# Nanobody mutations against a sigma-70 region 2 protein

The target is an RNA polymerase sigma-70 region 2 domain-containing protein from unclassified Gammaproteobacteria.

Target sequence: MQKQYQQAITQYRQRVFSFANYSLRAREDAEDITQDVFIKLWQNWQRLDHSKLNAWLMRVAHNAVVR

Starting nanobody, numbered sequentially along the chain: EVQLVESGGGLVQPGGSLRLSCAASGRAFDIYVFGWFRQAPGQEREFVALIKMRSARLDYSDSAKGRFTISRDNAKNTVYLQMNSLKPEDTGVYFCAAGSYGGLLRVYWGQGTQVTVSS

Structure prediction before any mutation:
């Protein structure tokens, strides 16, 4: 869990941040969204299909931005 | 680097209570979330509770809701897990975890504290 979760953050962090920053045009708000997305990954790590992390992360990011 | 040290575990009877503590040291100023996870023998770690530091928002697993309370000391980088109405199925090693956002997202884990709920 610990090593694989950290690898997922490293792999996807910039993509999630860039999406949120483009959508919100406010760096602090985009940082909050990025943190929230990875907190949700953290909470759900054990039940998720790790082969589909990108789609899941971007769906969570999209939902966080549009709400 | 951030170091996390858990304490407060022990042996308790069913229905009893324990309060776990997690103290963060080192470069702890970038921590944006603390969480508690637990691991029973032969099982994977599972989420128990978290607190976001900036907003103070809380979240709990279904098994923890109504029985456990996560809290923090704003003057220290310390979080607590108050565990009430303990059941034998709560037995396991409880780990503190912290997410840091200082330039890179990183997750730090403590070494764990044993909680045993038994007659």
């Amino acid at each position: 869990m610990q090593k694989q979760y950290q690898q997922a953050i490293t792999q996807y962090r910039q993509r999630v941040f860039s999406f949120a920053n483009y959508s919100l045009r406010a760096r602090e708000d985009a940082e909050d969204i990025t943190q929230d997305v990875f907190i949700k990954l953290w909470q759900n790590w054990q039940r998720l299909d790790h082969s589909k992390l990108n789609a899941w992360l971007m769906r969570v990011a999209h939902n966080a931005v549009v709400r | 680097e951030v170091q996390l040290v858990e304490s407060g575990g022990g042996l308790v009877q069913p229905g009893g209570s324990l309060r776990l503590s997690c103290a963060a040291s080192g470069r702890a100023f970038d921590i944006y979330v603390f969480g508690w996870f637990r691991q029973a023998p032969g099982q994977e770690r599972e989420f128990v509770a978290l607190i976001k530091m900036r907003s103070a928002r809380l979240d709990y697993s279904d098994s923890a809701k109504g029985r456990f309370t996560i809290s923090r000391d704003n003057a220290k980088n310390t979080v607590y897990l108050q565990m009430n109405s303990l059941k034998p199925e709560d037995t396991g090693v409880y780990f503190c975890a912290a997410g840091s956002y200082g330039g890179l997202l990183r997750v730090y884990w403590g070494q764990g504290t044993q909680v045993t709920v038994s007659s």

Every structure and outcome described here is a computed prediction, and none has been measured experimentally.

## Round 1: p.Gly99Leu + p.Leu105Phe + p.Val107Gln

The starting design is the first parent, and these mutations fall in its CDR3. Gly99 has no steady contact, Leu105 lies against target Ile9, Arg13 and Phe38, and Val107 meets target Tyr5 and Trp42. Swap in the new residues and the nanobody ends up a far stronger predicted binder, becoming the new parent.

Leu99 reaches target Trp42, Phe105 spreads across target Tyr5, Ile9, Gln35, Phe38 and Ile39, and Gln107 adds a hydrogen bond to that same tryptophan. Fuller coverage of this largely hydrophobic surface probably explains the gain, though no single mutation can take the credit.

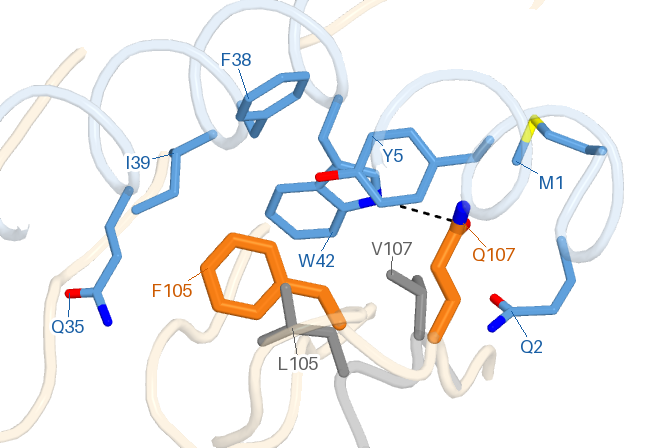
Binder p.Leu105Phe + p.Val107Gln near target Tyr5, Phe38 and Trp42, with old side chains in gray laid onto the new pose, new ones in orange and target residues in blue. Here and below, any dashes link polar atoms that lie close in one sampled model; a bond that most other predictions lack is treated as absent in the text.

## Round 2: p.Ala28Thr + p.Asp30Ser + p.Tyr32Leu

In CDR1, Ala28 and Asp30 have no steady partners, while Tyr32 hydrogen-bonds to target Gln35 and leans on target Ile39. The set seems binding-neutral in the prediction, so the parent stays.

Thr28 and Ser30 remain free, and Leu32 rests against target Gln35. The tyrosine's hydrogen bond appears dispensable.

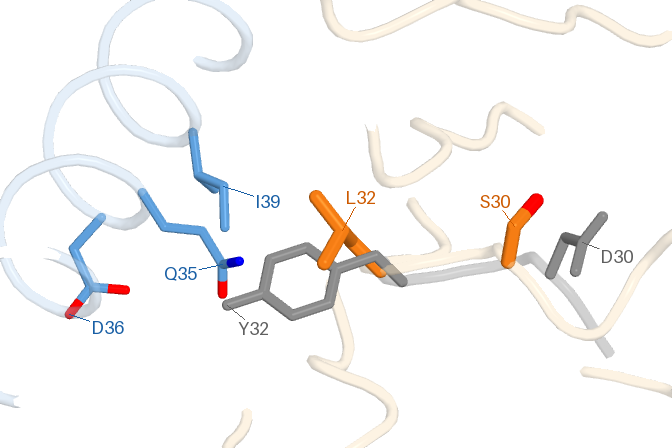
Binder p.Tyr32Leu + p.Asp30Ser, with target Gln35, Asp36 and Ile39.

## Round 3: p.Asp59Asn + p.Leu99Phe + p.Leu104Gln

Asp59 in CDR2 forms a salt bridge with target Lys40 and a hydrogen bond with target Gln43. In CDR3, Leu99 touches target Trp42, and Leu104 covers target Gln6 and Ile9. The predicted affinity conferred by these mutations trails the parent's by a wide margin, and they are dropped.

The pose shifts. Asn59 loses the salt bridge, Phe99 meets target Tyr5 instead, and Gln104 has no steady contact. Lost hydrophobic contact in CDR3 is a plausible cause.

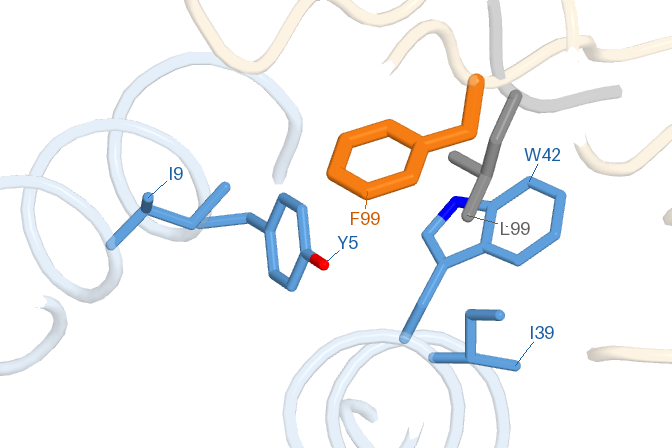
Binder p.Leu99Phe among target Tyr5, Ile9, Ile39 and Trp42.

## Round 4: p.Ala97Ile + p.Phe105Leu + p.Arg106Tyr

Within CDR3, Ala97 sits against target Trp42, Phe105 spans the patch around target Ile9 and Phe38, and Arg106 grazes target Gln2 and Gln6. The variant shows sharply reduced predicted binding and is discarded.

Ile97 still meets the tryptophan, but binder Gln107 no longer rests on it. Leu105 keeps only target Ile9 and Phe38, Tyr106 stays peripheral, and binder Asp59 loses its salt bridge. Crowding at position 97 and thinner coverage at 105 may both contribute.

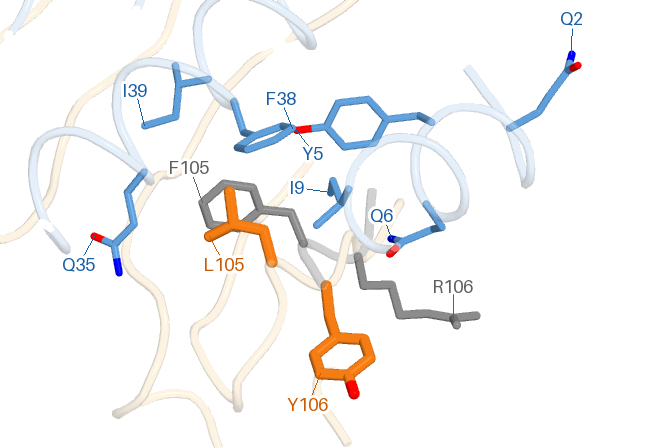
Binder p.Phe105Leu + p.Arg106Tyr beside target Gln6, Ile9 and Phe38.

## Round 5: p.Asp59Asn + p.Gly103Tyr + p.Phe105Leu

Binder Asp59 pairs with target Lys40. In CDR3, Gly103 skims target Ile9 and Arg13, and Phe105 covers the hydrophobic patch. With the mutations in place, predicted binding stays about level, and the parent is kept.

In a shifted pose, Asn59 touches only target Gln43, while Tyr103 reaches target Phe17. Leu105 contacts target Ile9, Gln35 and Phe38 and makes a backbone hydrogen bond with target Arg13. The new contacts may offset the missing salt bridge and phenyl ring, so neither looks strictly required.

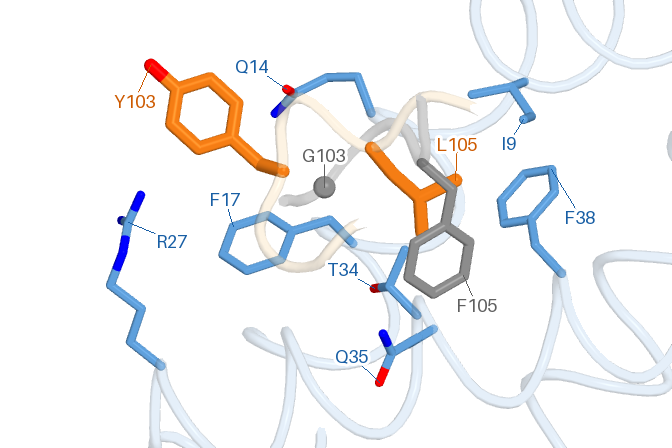
Binder p.Phe105Leu + p.Gly103Tyr near target Ile9, Phe17 and Phe38, with the parent laid onto the new pose.

## Round 6: p.Ala97Asp + p.Leu104Asn + p.Arg106Pro

The parent's Ala97 touches target Trp42, its Leu104 lies over target Gln6 and Ile9, and its Arg106 makes only glancing contact. Swap in this set and the nanobody ends up a much weaker predicted binder, so the parent stands.

Asp97 and Pro106 have no steady partners, Asn104 only brushes the target, and binder Gln107 loses its hydrogen bonds. Polar groups probably suit these hydrophobic sites poorly, and proline may also distort the loop.

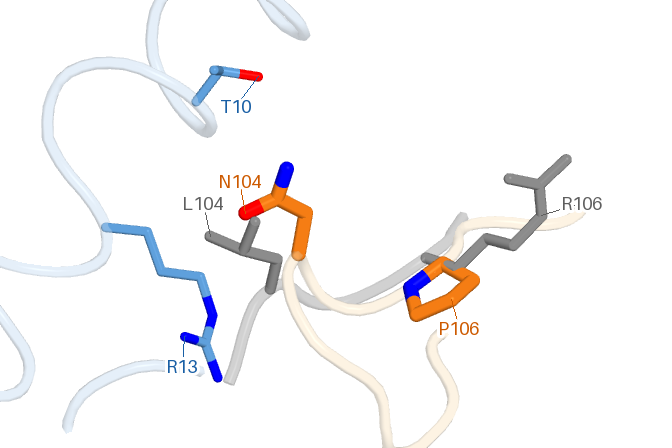
Binder p.Leu104Asn + p.Arg106Pro near target Thr10 and Arg13, with the parent laid onto the new pose.

## Round 7: p.Lys52Ser + p.Ala97Asn + p.Phe105His

Lys52 in CDR2 forms a salt bridge with target Asp36, while binder Ala97 and Phe105 sit on target Trp42 and the hydrophobic patch, respectively. The set seems to hurt predicted binding badly and is not kept.

The pose moves, Ser52 and Asn97 disengage, and binder Arg57 takes over the salt bridge. His105 touches target Ile9 and Arg13 but leaves the target's aromatic rings. Greater polarity at positions 97 and 105 is a likely cause.

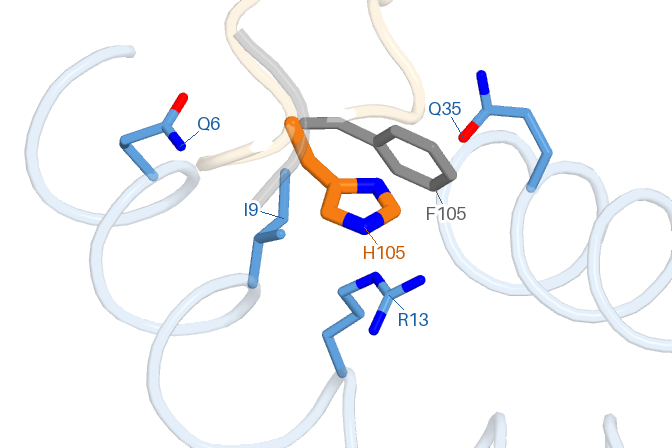
Binder p.Phe105His near target Gln6, Ile9 and Arg13, with the parent laid onto the new pose.

## Round 8: p.Tyr32Leu + p.Tyr101Arg + p.Arg106Lys

Binder Tyr32 contacts target Gln35 and Ile39. In CDR3, Tyr101 has no steady partner, and Arg106 grazes target Gln2 and Gln6. The predicted affinity conferred by these mutations exceeds the parent's, and the variant becomes the new parent.

Leu32 rests on target Gln35, while Arg101 and Lys106 hardly reach the target. Binder Gly103 gains a backbone hydrogen bond to target Gln6 as binder Phe105 loses its own. These contacts do not explain the gain. Since p.Tyr32Leu belongs to a neutral set in round 2, the CDR3 mutations may matter more.

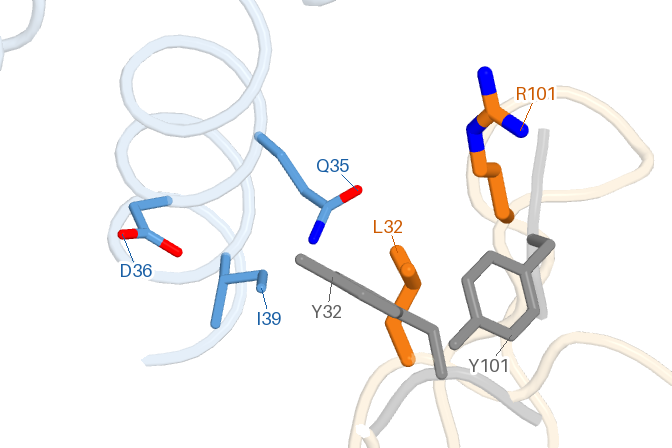
Binder p.Tyr32Leu + p.Tyr101Arg, with target Gln35, Asp36 and Ile39.

## Round 9: p.Lys52Phe + p.Arg54Ser + p.Gly103Asp

Binder Lys52 pairs with target Asp36, its CDR2 neighbor Arg54 has no steady contact, and binder Gly103 bonds through the backbone to target Gln6. The variant shows essentially unchanged predicted binding and is not adopted.

Phe52 settles against target Ile39, Ser54 stays free, and Asp103 skims target Ile9 and Arg13. Hydrophobic contact at position 52 may make up for the lost salt bridge.

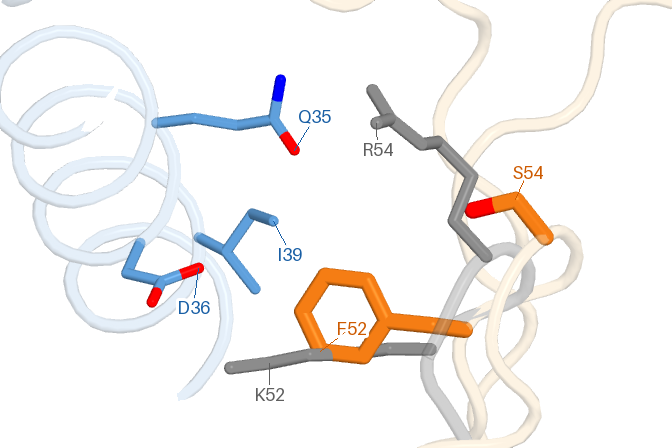
Binder p.Lys52Phe + p.Arg54Ser, with target Gln35, Asp36 and Ile39.

## Round 10: p.Leu32Tyr + p.Leu104Asn + p.Lys106Asn

In the parent, Leu32 touches target Gln35, Leu104 covers target Gln6 and Ile9, and Lys106 sits at the interface's edge. With these mutations in place, predicted binding falls, and the parent stays.

Tyr32 meets target Ile39 and Asn106 hydrogen-bonds to target Gln6, but Asn104 makes only faint contact. Backbone hydrogen bonds disappear at binder positions 103, 104 and 107, suggesting that Leu104 helps hold the loop against the target helix.

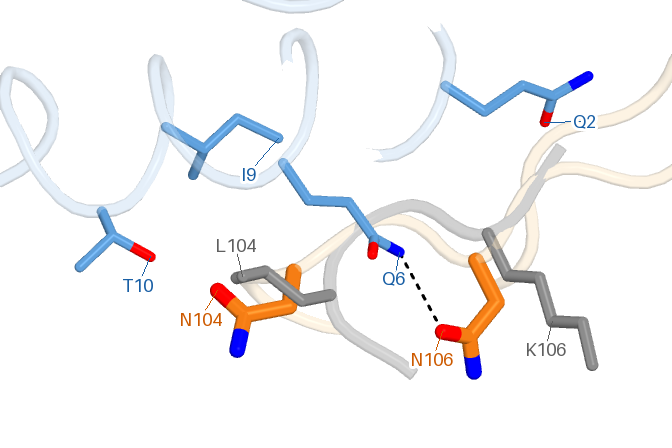
Binder p.Leu104Asn + p.Lys106Asn beside target Gln2, Gln6, Ile9 and Thr10.

## Round 11: p.Ala28Thr + p.Lys52Phe + p.Met53Trp

Of these CDR1 and CDR2 residues, only Lys52 has a steady partner, target Asp36. Swap in the set and the nanobody is predicted to bind much like the parent, which is retained.

Thr28 and Trp53 stay off the target. As in round 9, Phe52 lies on target Ile39 and binder Leu50 picks up target Trp42, which supports a roughly even trade of charge pairing for hydrophobic contact.

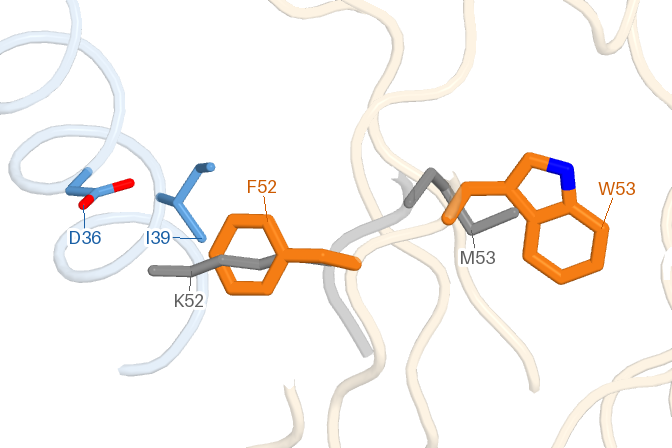
Binder p.Lys52Phe + p.Met53Trp, with target Asp36 and Ile39.

## Round 12: p.Leu99Phe + p.Leu104Asn + p.Lys106His

In the current parent, Leu99 nestles among target Tyr5, Ile39 and Trp42, Leu104 covers target Gln6 and Ile9, and Lys106 is peripheral. The predicted affinity of the variant trails far behind the parent's, and it is dropped.

Phe99 keeps the same partners, and His106 stays marginal. Asn104 hydrogen-bonds to target Arg13 but gives up target Ile9. Binder Phe105 loses target Tyr5, as in round 3, so a ring at position 99 may crowd it and compound the loss of Leu104.

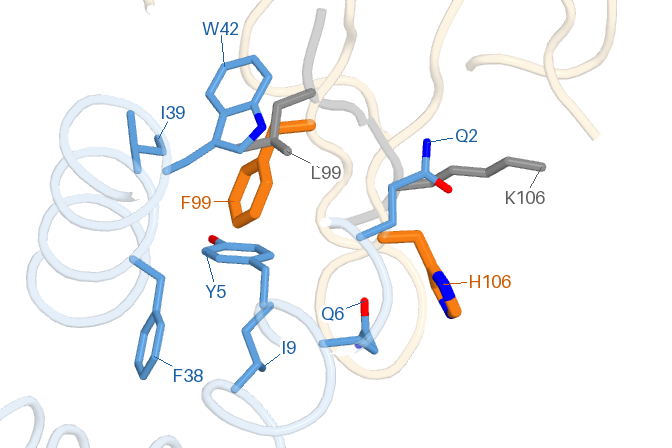
Binder p.Leu99Phe + p.Lys106His near target Tyr5, Gln6, Ile39 and Trp42.

## Round 13: p.Val33Asp + p.Arg101Asn + p.Phe105His

Val33 in CDR1 touches target Ile39 and Trp42. In CDR3, Arg101 grazes target Gln35, and Phe105 covers target Tyr5, Ile9, Gln35 and Phe38. The variant shows greatly reduced predicted binding and is set aside.

Asn101 gains a hydrogen bond to target Gln35, but Asp33 and His105 nearly lose touch with the target. Burying charged or polar groups against nonpolar side chains is costly, which probably outweighs the new bond.

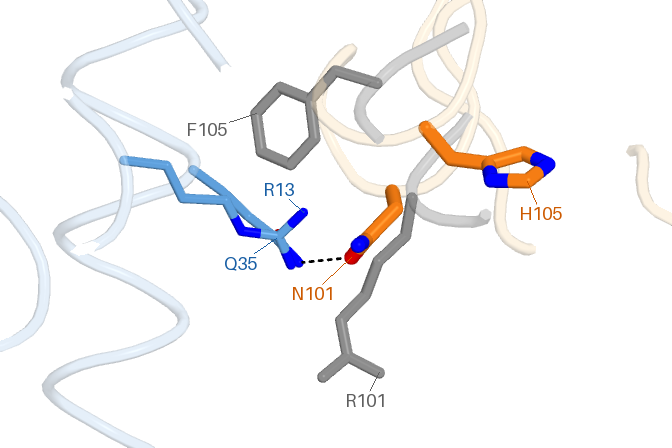
Binder p.Phe105His + p.Arg101Asn near target Arg13 and Gln35, with the parent laid onto the new pose.

## Round 14: p.Leu104Ser + p.Phe105Val + p.Gln107Tyr

Binder Leu104 and Phe105 cover target Ile9 and its surroundings, and binder Gln107 lies along target Gln2, Tyr5 and Trp42. With the mutations in place, predicted binding falls steeply, so the parent remains.

Ser104 has no steady contact and Val105 reaches only target Ile9, while Tyr107 preserves most of the glutamine's contacts. The smaller side chains at 104 and 105 are the likelier cause.

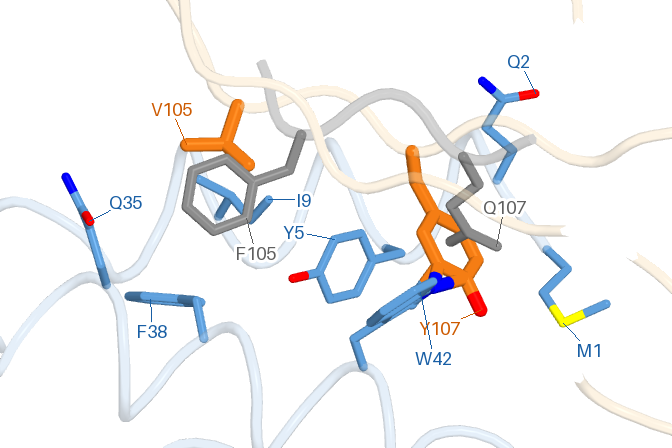
Binder p.Gln107Tyr + p.Phe105Val beside target Tyr5, Ile9, Phe38 and Trp42.

## Round 15: p.Leu99Ile + p.Leu104Arg + p.Phe105Tyr

Together, binder Leu99, Leu104 and Phe105 cover target Tyr5, Ile9, Phe38, Ile39 and Trp42. These mutations seem to hurt predicted binding and are not carried forward.

Ile99 loses target Ile39, Arg104 keeps only the backbone hydrogen bond to target Gln6, and Tyr105 exchanges target Tyr5 for target Arg13. Each gives up some nonpolar contact, suggesting that shape matters even in conservative swaps.

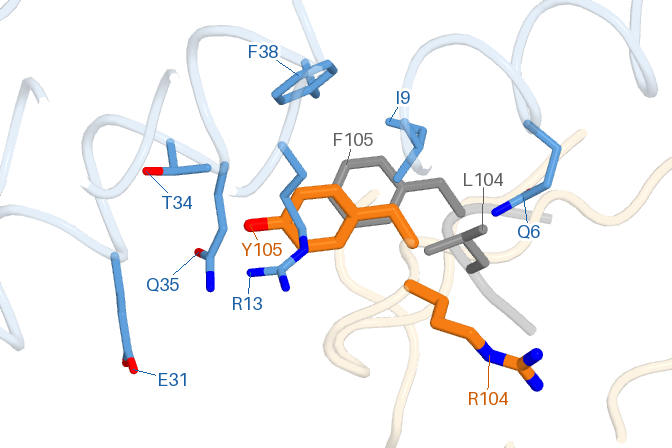
Binder p.Phe105Tyr + p.Leu104Arg near target Gln6, Ile9, Arg13 and Phe38.

## Round 16: p.Ala98Lys + p.Leu104Gly + p.Phe105Leu

Ala98 in CDR3 just brushes target Trp42, while binder Leu104 and Phe105 cover the surface around target Ile9. The predicted affinity conferred by this set trails that of the parent, which is kept.

Lys98 remains marginal, Gly104 retains only the backbone bond to target Gln6, and Leu105 lets go of target Tyr5 and Gln35. Unlike in round 5, no new contact appears, so the lost coverage probably goes uncompensated.

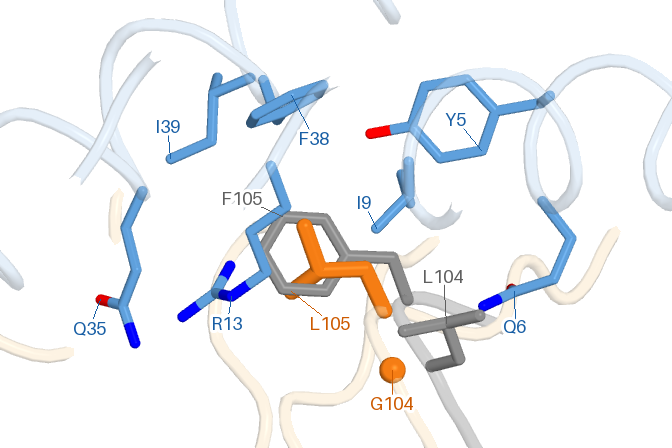
Binder p.Phe105Leu + p.Leu104Gly beside target Tyr5, Gln6, Ile9 and Phe38.

## Final design

The best design overall comes from round 8: EVQLVESGGGLVQPGGSLRLSCAASGRAFDILVFGWFRQAPGQEREFVALIKMRSARLDYSDSAKGRFTISRDNAKNTVYLQMNSLKPEDTGVYFCAALSRGGLFKQYWGQGTQVTVSS

It carries p.Gly99Leu + p.Leu105Phe + p.Val107Gln from round 1 and p.Tyr32Leu + p.Tyr101Arg + p.Arg106Lys from round 8. It is predicted to bind far better than the starting nanobody, with moderate confidence in the modelled interface.

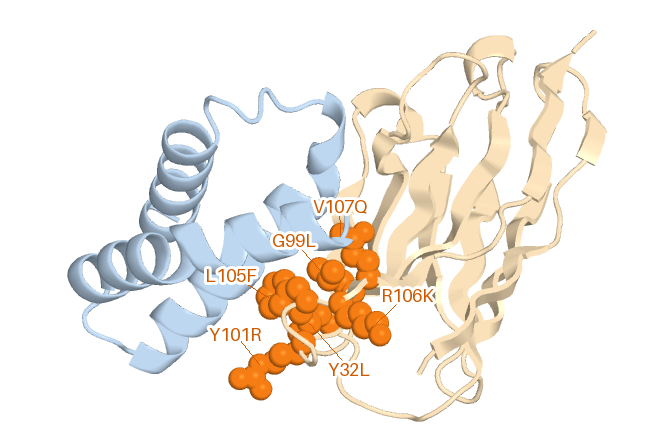
The final complex, with the target in pale blue, the binder in pale orange and side chains that differ from the start as orange spheres.

## What the predictions favor

The predictions favor a binder that covers the target's helical face at Tyr5, Ile9, Phe38, Ile39 and Trp42. Because the mutations come in sets, preferences at single positions are inferences.

CDR3 carries much of the interface, with a small Ala97, aliphatic Leu99 and Leu104, and aromatic Phe105. Its Gly103, Leu104 and Gln107 add backbone hydrogen bonds to target Gln6 or Gln2. Nonpolar binder Val33, Phe37 and Trp109 help surround target Trp42. In CDR2, Asp59 pairs with target Lys40, and position 52 accepts either lysine for target Asp36 or phenylalanine for target Ile39. Binder positions 28, 30, 53 and 54 appear tolerant.

The changes to avoid in the binder are polar or charged residues at 33, 97 and 104, extra bulk at 97, phenylalanine at 99 and glycine at 104. Replacing Phe105 is also disfavored, with leucine breaking even only where new contacts form elsewhere.